The target is a 3D domain-containing protein from Clostridium beijerinckii, possibly a single domain of it: MTKKKEAEEKEQEKSVTPEWKDFILTFYTSLDSENSSAGPVTCQNKPLTPGGVANNVIPLNTQIYLDGYGQVTVNDKGSDKYFGVDNRLDVFVQREPGEDDHDYFRRVNSYGVQRVRGYIVK

The starting design is a 65-residue minibinder: VDAFEILYLFENGEPEEISNSIDKLSDEEFEELIEELEELFEENPDLEDKGFNAIPLLYRRRRHR

Predicted starting complex, target first:
């Protein structure tokens, strides 16, 4: 029975393979102008670190694999309107050595919106 | 400030010009700006990704509490 066999294969794939899905990435900086008066810190008042991302519904400390970016960790939150869904991540981008505010802003702004495949690491 | 001015600053301005412009807004005026941006991007697909990039940054500046 082709239909039953397909259902069993899909169920087995789901239980063994990671659940790939599409993520929408935006990028933010540690510039004072892009951060509130609390400074360039996460929602837990910790320093912004490379590999950190913001999302409001995926639990803090969850690891996510992003194709082309590697593994990231949810350590921050953003606006509920934009990050209250499980497929949008705001990615912190570290300043380069010697990079001034203008160049840092321009570089990260130029990344725009990226759409990538990824999965939550279990 | 209005949606067109904010987009101009994202493309051509310094980051502090953006923060200075939105810091003057009441919470109501800020949300009106966001709605104006969202309408603009819905009507102009070429600008849509700029909005998805810009709006989270604006919220992050106002993030406090």
């Amino acid at each position: 029975m082709t239909k039953k066999k397909e259902a069993e294969e899909k169920e087995q794939e789901k239980s063994v393979t990671p659940e790939w899905k599409d993520f929408i990435l935006t990028f933010y900086t540690s510039l004072d102008s892009e951060n509130s008066s609390a400074g360039p810190v996460t929602c837990q008042n910790k320093p912004l670190t490379p590999g950190g991302v913001a999302n409001n519904v995926i639990p803090l400390n969850t690891q996510i694999y992003l194709d082309g970016y590697g593994q990231v960790t949810v350590n921050d939150k953003g606006s509920d309107k934009y990050f209250g869904v499980d497929n949008r991540l705001d990615v912190f981008v570290q300043r380069e050595p010697g990079e001034d505010d203008h160049d840092y802003f321009r570089r990260v702004n130029s990344y725009g919106v990226q759409r990538v495949r990824g999965y939550i690491v279990k | 400030v209005d949606a067109f001015e904010i987009l101009y600053l994202f493309e051509n301005g310094e980051p502090e010009e953006i923060s200075n412009s939105i810091d003057k807004l009441s919470d109501e005026e800020f949300e009106e700006l966001i709605e104006e941006l969202e309408e603009l991007f819905e009507e102009n697909p070429d600008l849509e990704d700029k909005g998805f990039n810009a709006i989270p940054l604006l919220y992050r500046r106002r993030r406090h509490r």

The binder's fourth helix and tail lie across a site that includes the target's Y28, E34, D76, Y82 and F83. Its first two helices and the loop between them meet a target helix bearing H102, F105 and R106, and its third helix reaches target K81. Each effect below rests on the rating of a predicted interface, so structures and outcomes are computed, not measured.

Problem: Does the mutant with E11M, I18T, F52T and H64S lose predicted affinity for the target?

Solution: Yes, it does. The smaller T18 only grazes target F105, and T52 gives up the phenylalanine's light contacts around target Y82. The binder's hydrogen bonds from position 11 to target R106 and from E14 to target H102 also go. New ones, including S64 to target S36, apparently do not compensate, though no single mutation can be blamed.

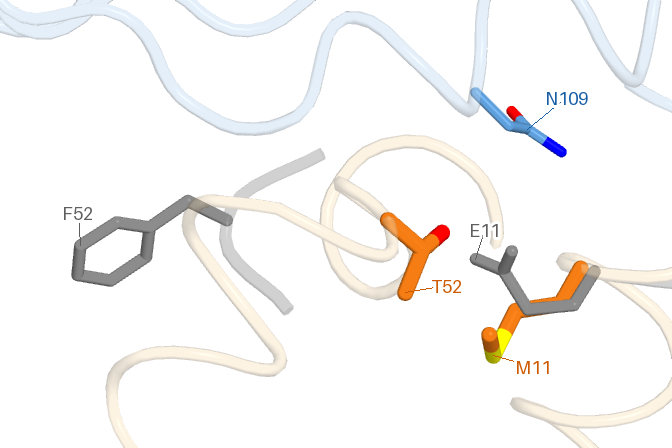
F52T and E11M near target N109, with the old binder laid onto the new pose, old side chains gray, new ones orange and target residues blue. Dashes in these pictures mark polar contacts in a single prediction; the discussion ignores those that don't recur across predictions.

Problem: Is modelled binding diminished in the mutant with D49Y, L57A, R61K and R63K?

Solution: Yes, greatly, and the binder can no longer be placed reliably. In the working design, L57 rests against target Y28 and E34, D49 pairs with target R115, and both arginines hydrogen-bond to target backbone. Lysine keeps their charge but lacks their branched array of hydrogen-bond donors. Any of these changes could be responsible.

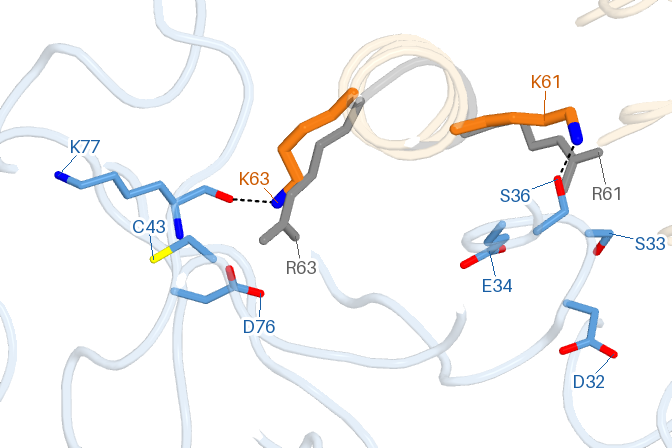
R61K and R63K beside target D32, S33, E34, S36, C43 and D76.

Problem: Is predicted binding impaired by R60N with R63Y?

Solution: Yes, severely, leaving no dependable model of the complex. Binder R60 in the fourth helix and R63 in the tail both form salt bridges with target D76. Neither replacement is positively charged, which plausibly suits this acidic spot poorly, but their effects cannot be separated here.

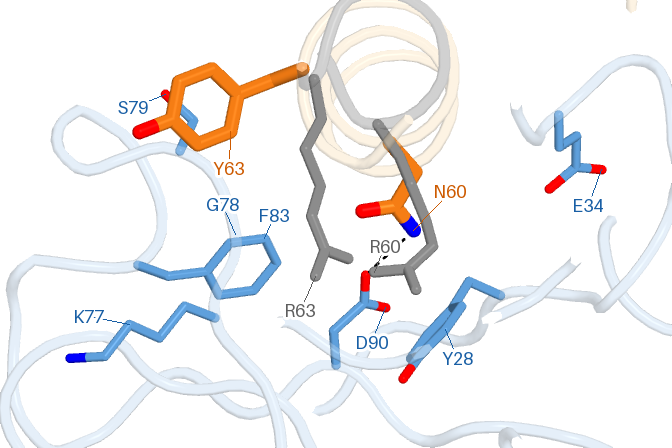
R60N and R63Y near target Y28, E34, K77, S79 and D90.

Problem: Should we prioritize D46E when choosing which binders to make?

Solution: There is no particular reason to; predicted binding is about the same. Neither acid at this fourth-helix position makes lasting contact with the target, so the extra length seems immaterial.

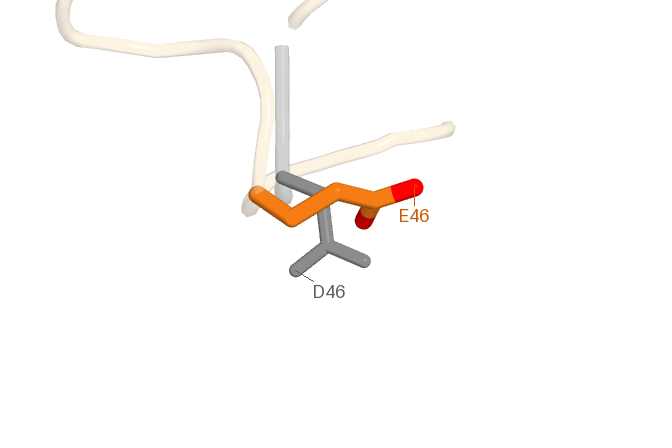
D46E, with no target residue close enough to be drawn.

Problem: Is the mutant with E14D, P15M, D49E and R61K predicted to strengthen or weaken binding?

Solution: It is predicted to weaken it greatly, with no convincing placement on the target. Binder E14 normally hydrogen-bonds to target H102, while P15, at the start of the second helix, nestles against target L31 and F105. A shorter acid and the loss of a rigid proline could disturb that corner, but the two fourth-helix mutations may matter as well.

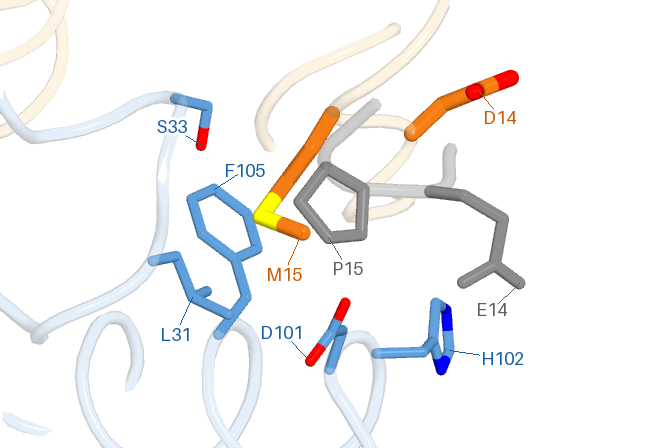
P15M and E14D beside target L31, S33, D101, H102 and F105.

Problem: In predicted binding, is E38K an improvement or a regression over the working design?

Solution: A regression. From the third helix, binder E38 forms a salt bridge with target K81 and a hydrogen bond with target Y82. Lysine keeps neither and brings a like charge toward K81. Binder E31 takes over the pairing with K81, apparently without making up the loss.

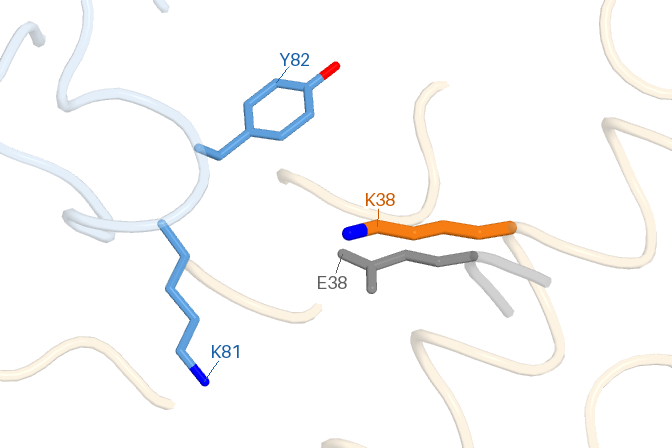
E38K beside target K81 and Y82.

Problem: Does the F52Y mutant lose predicted affinity?

Solution: No, predicted affinity is preserved. The fourth-helix phenylalanine only brushes the target, while tyrosine settles against target Y82, and binder R65 gains a hydrogen bond to target N45. These extra contacts bring no clear benefit, so the working design stays as it is.

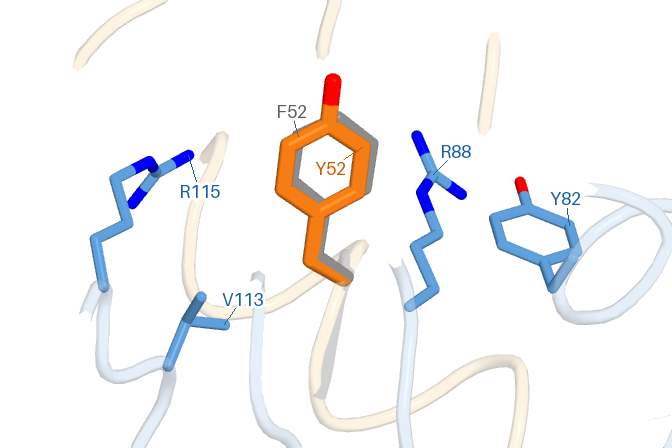
F52Y among target Y82, R88, V113 and R115.

Problem: Is modelled binding diminished in the S19H mutant?

Solution: Yes, sharply. Both serine and histidine touch target S33 from the second helix, but elsewhere binder D49 leaves target V113 and binder R60 loses its hydrogen bond to the backbone of target V41. The bulkier ring may shift the binder, although the contacts do not explain so large a drop.

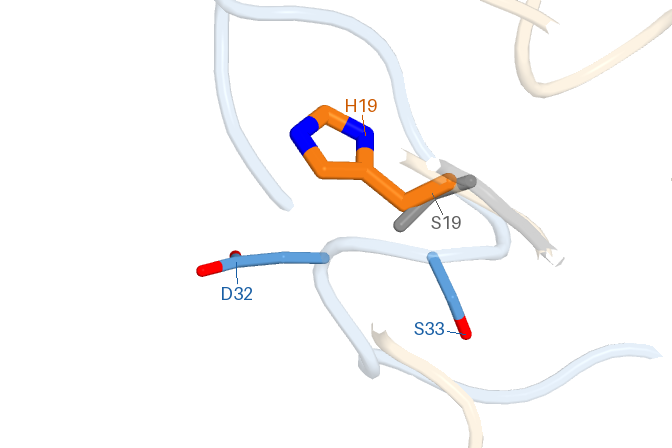
S19H beside target D32 and S33.

Problem: Is predicted binding impaired by L57F?

Solution: Not at all; it is enhanced. The leucine in the fourth helix lies against target Y28 and E34. Phenylalanine keeps E34 and trades Y28 for target F105, so an aromatic partner for that ring is a likely source of the gain. Binder G13 also adds a backbone hydrogen bond to target R106, though binder R63 lets go of target T42 and C43. L57F enters the working design.

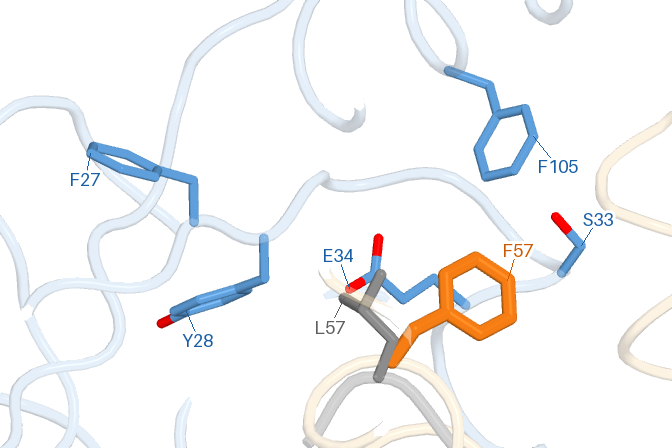
L57F among target F27, Y28, S33, E34 and F105.

Problem: Should we prioritize the mutant with G13I and G51S?

Solution: No, predicted binding falls steeply. Isoleucine in the first loop touches target H102, F105 and R106, but the backbone hydrogen bonds from binder residues 10, 11 and 13 to R106 vanish, as does the bond from binder E14 to H102. The loop may need glycine's flexibility to present its backbone. S51 makes no lasting target contact, yet an effect on the fold cannot be excluded.

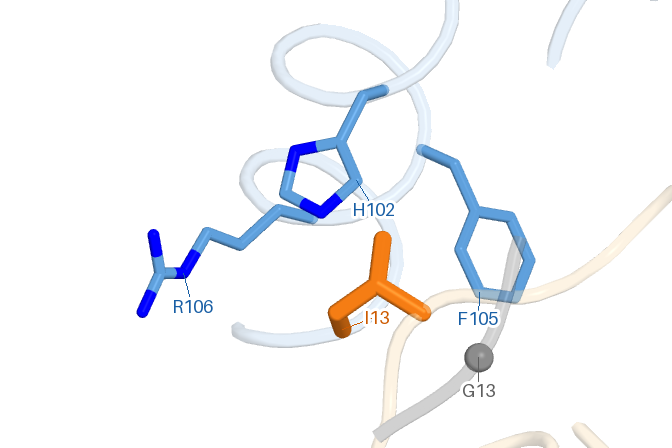
G13I beside target H102, F105 and R106.

Problem: Is I55L predicted to strengthen or weaken binding?

Solution: It is predicted to weaken it greatly. Isoleucine in the fourth helix leans on target Y82, whereas leucine, equal in size but branched farther out, hardly reaches it. Side-chain shape may matter here, but that small change in contact does not fully account for the outcome.

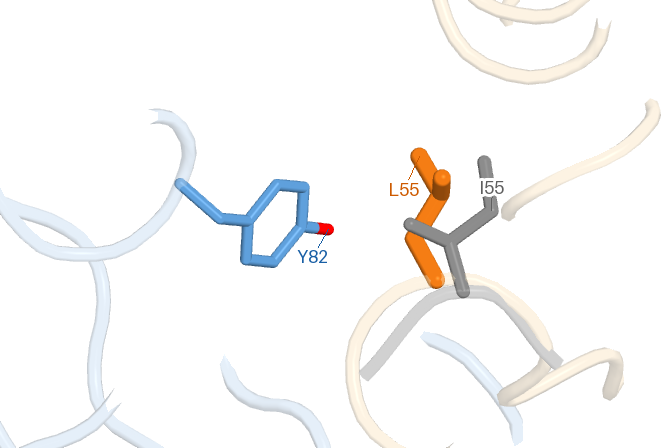
I55L beside target Y82.

Problem: In predicted binding, is R60I an improvement or a regression?

Solution: A large regression, with no trustworthy binding arrangement. Binder R60 lies along target Y28 and E34, hydrogen-bonds to target N35 and the backbone of V41, and pairs with target D76. Short, nonpolar isoleucine can supply neither the hydrogen bonds nor the charge. Since this mutation comes alone, it shows how heavily the prediction depends on this arginine.

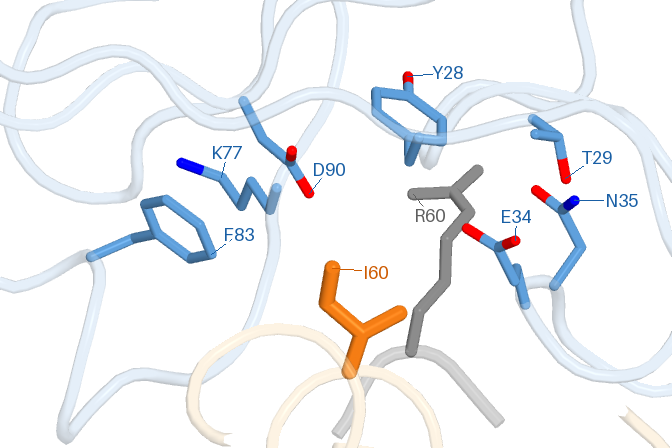
R60I among target Y28, T29, E34, N35, F83 and D90.

Problem: Does the mutant with D49E, N53L, P56L and Y59E lose predicted affinity?

Solution: No, it gains predicted affinity. Along the fourth helix, E49 reaches target V113, which D49 no longer holds in the working design, and L53 adds V113 to its contact with target G112. L56 keeps the proline's partners, target T26 and F83, and adds Y82, while E59 largely withdraws from target S79 and Y82. Better nonpolar coverage and a helix relieved of proline may explain the gain, but the credit cannot be divided. All four mutations are carried forward.

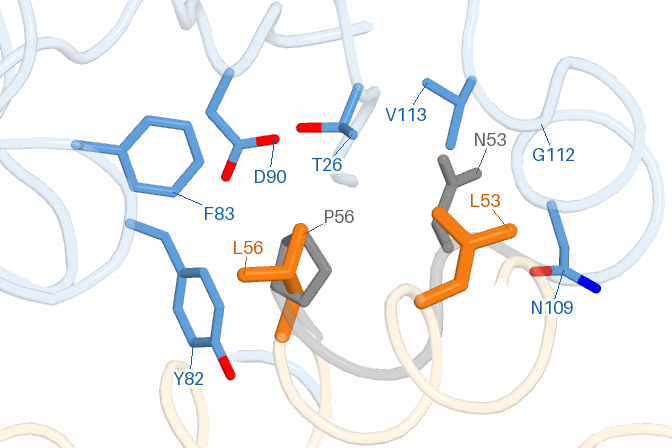
N53L and P56L among target T26, Y82, F83, N109, G112 and V113.

Problem: Is modelled binding diminished in the mutant with E48A and L53R?

Solution: No, it is enhanced. Position 48 stays clear of the target with either side chain. R53 exchanges the leucine's nonpolar contacts for a salt bridge with target E34 and a hydrogen bond to target N109. Meanwhile binder R60 gives up its salt bridges with target E34 and D90 and returns to N35, V41 and D76. The new arginine is the likelier cause, though A48 may contribute, and both join the working design.

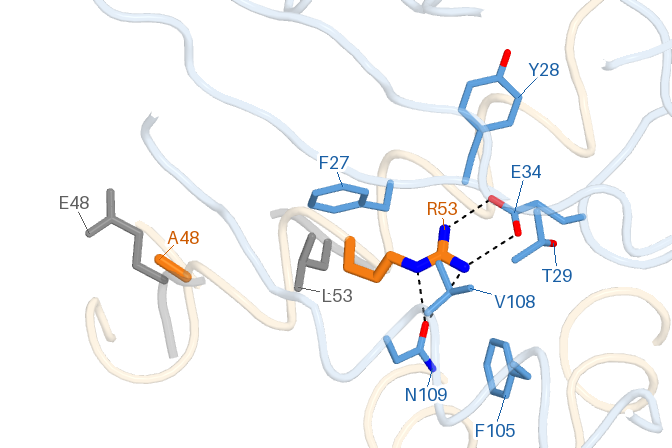
L53R and E48A, with target Y28, E34, F105, V108 and N109.

Problem: Is predicted binding impaired by R53N?

Solution: Yes, it is. Restoring the starting asparagine removes the links to target E34 and N109, leaving only glancing contact with target T26, G112 and V113. This single mutation supports the inference that arginine's reach and charge are useful here.

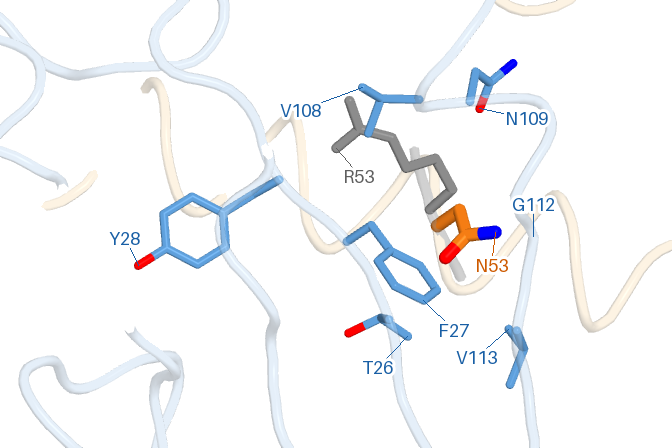
R53N near target T26, F27, N109, G112 and V113.

Problem: Should we prioritize the mutant with F57W and R60Y?

Solution: No, predicted binding drops sharply and the binder's position becomes uncertain. Tryptophan may be too large for the space F57 fills beside target S33, E34 and F105. However, tyrosine cannot reproduce the salt bridge from binder R60 to target D76, and losing that arginine is damaging by itself, so tryptophan cannot be judged separately.

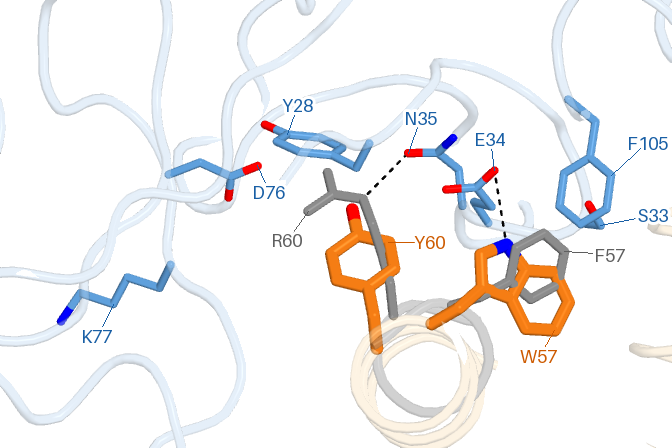
R60Y and F57W among target Y28, S33, E34, N35, D76 and F105.

Problem: Is F52L predicted to strengthen or weaken binding?

Solution: It is predicted to strengthen it. In the working design, F52 now rests against target T26, Y82 and R88, and leucine keeps T26 and Y82. Binder E38 gains closer contact with target K81, while binder I55 loses its contact with Y82. A more compact hydrophobic side chain may fit better, though the contacts give no clear explanation. F52L is kept.

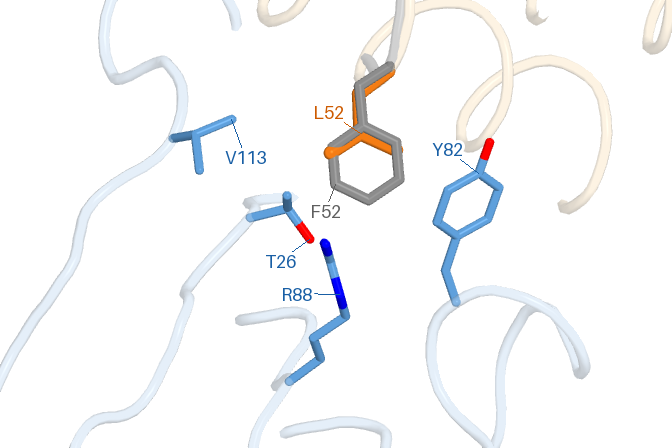
F52L among target T26, Y82, R88 and V113.

The best design overall carries E48A, D49E, F52L, N53R, P56L, L57F and Y59E, and its confidently modelled interface is predicted to bind far better than the starting one: VDAFEILYLFENGEPEEISNSIDKLSDEEFEELIEELEELFEENPDLAEKGLRAILFLERRRRHR

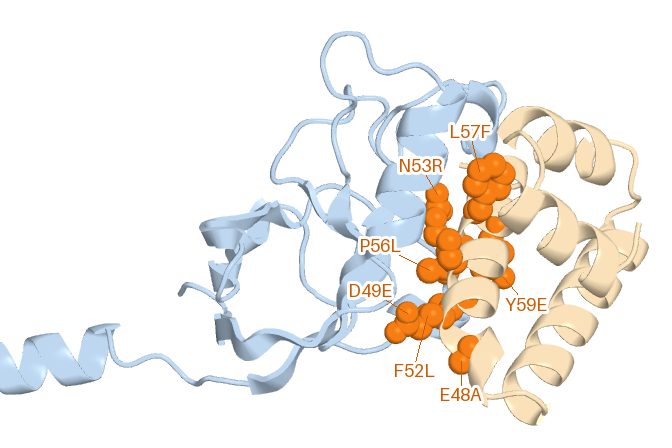
The final complex, with the target pale blue, the binder pale orange and side chains that differ from the start as orange spheres.

What, then, does this target want? The predictions favor a fourth helix that combines long, positive side chains with well-fitted hydrophobic ones. Binder R60 reaches target N35, V41 and D76, and every mutant replacing it fares far worse. Binder R53 serves target E34 and N109, while the arginines at 61 and 63, changed only in combination, bond to target backbone. The favored hydrophobic residues are F57 against target F105, L52 and L56 against target T26 and Y82, and isoleucine over leucine at 55.

Elsewhere, the predictions favor an acid at binder position 38 facing target K81, a small residue at 19, and an undisturbed stretch from G13 to P15 against target H102, F105 and R106. They argue against removing R60, reversing the charge at 38, or adding bulk at 19 and probably at 13, even when the larger side chain touches more of the target.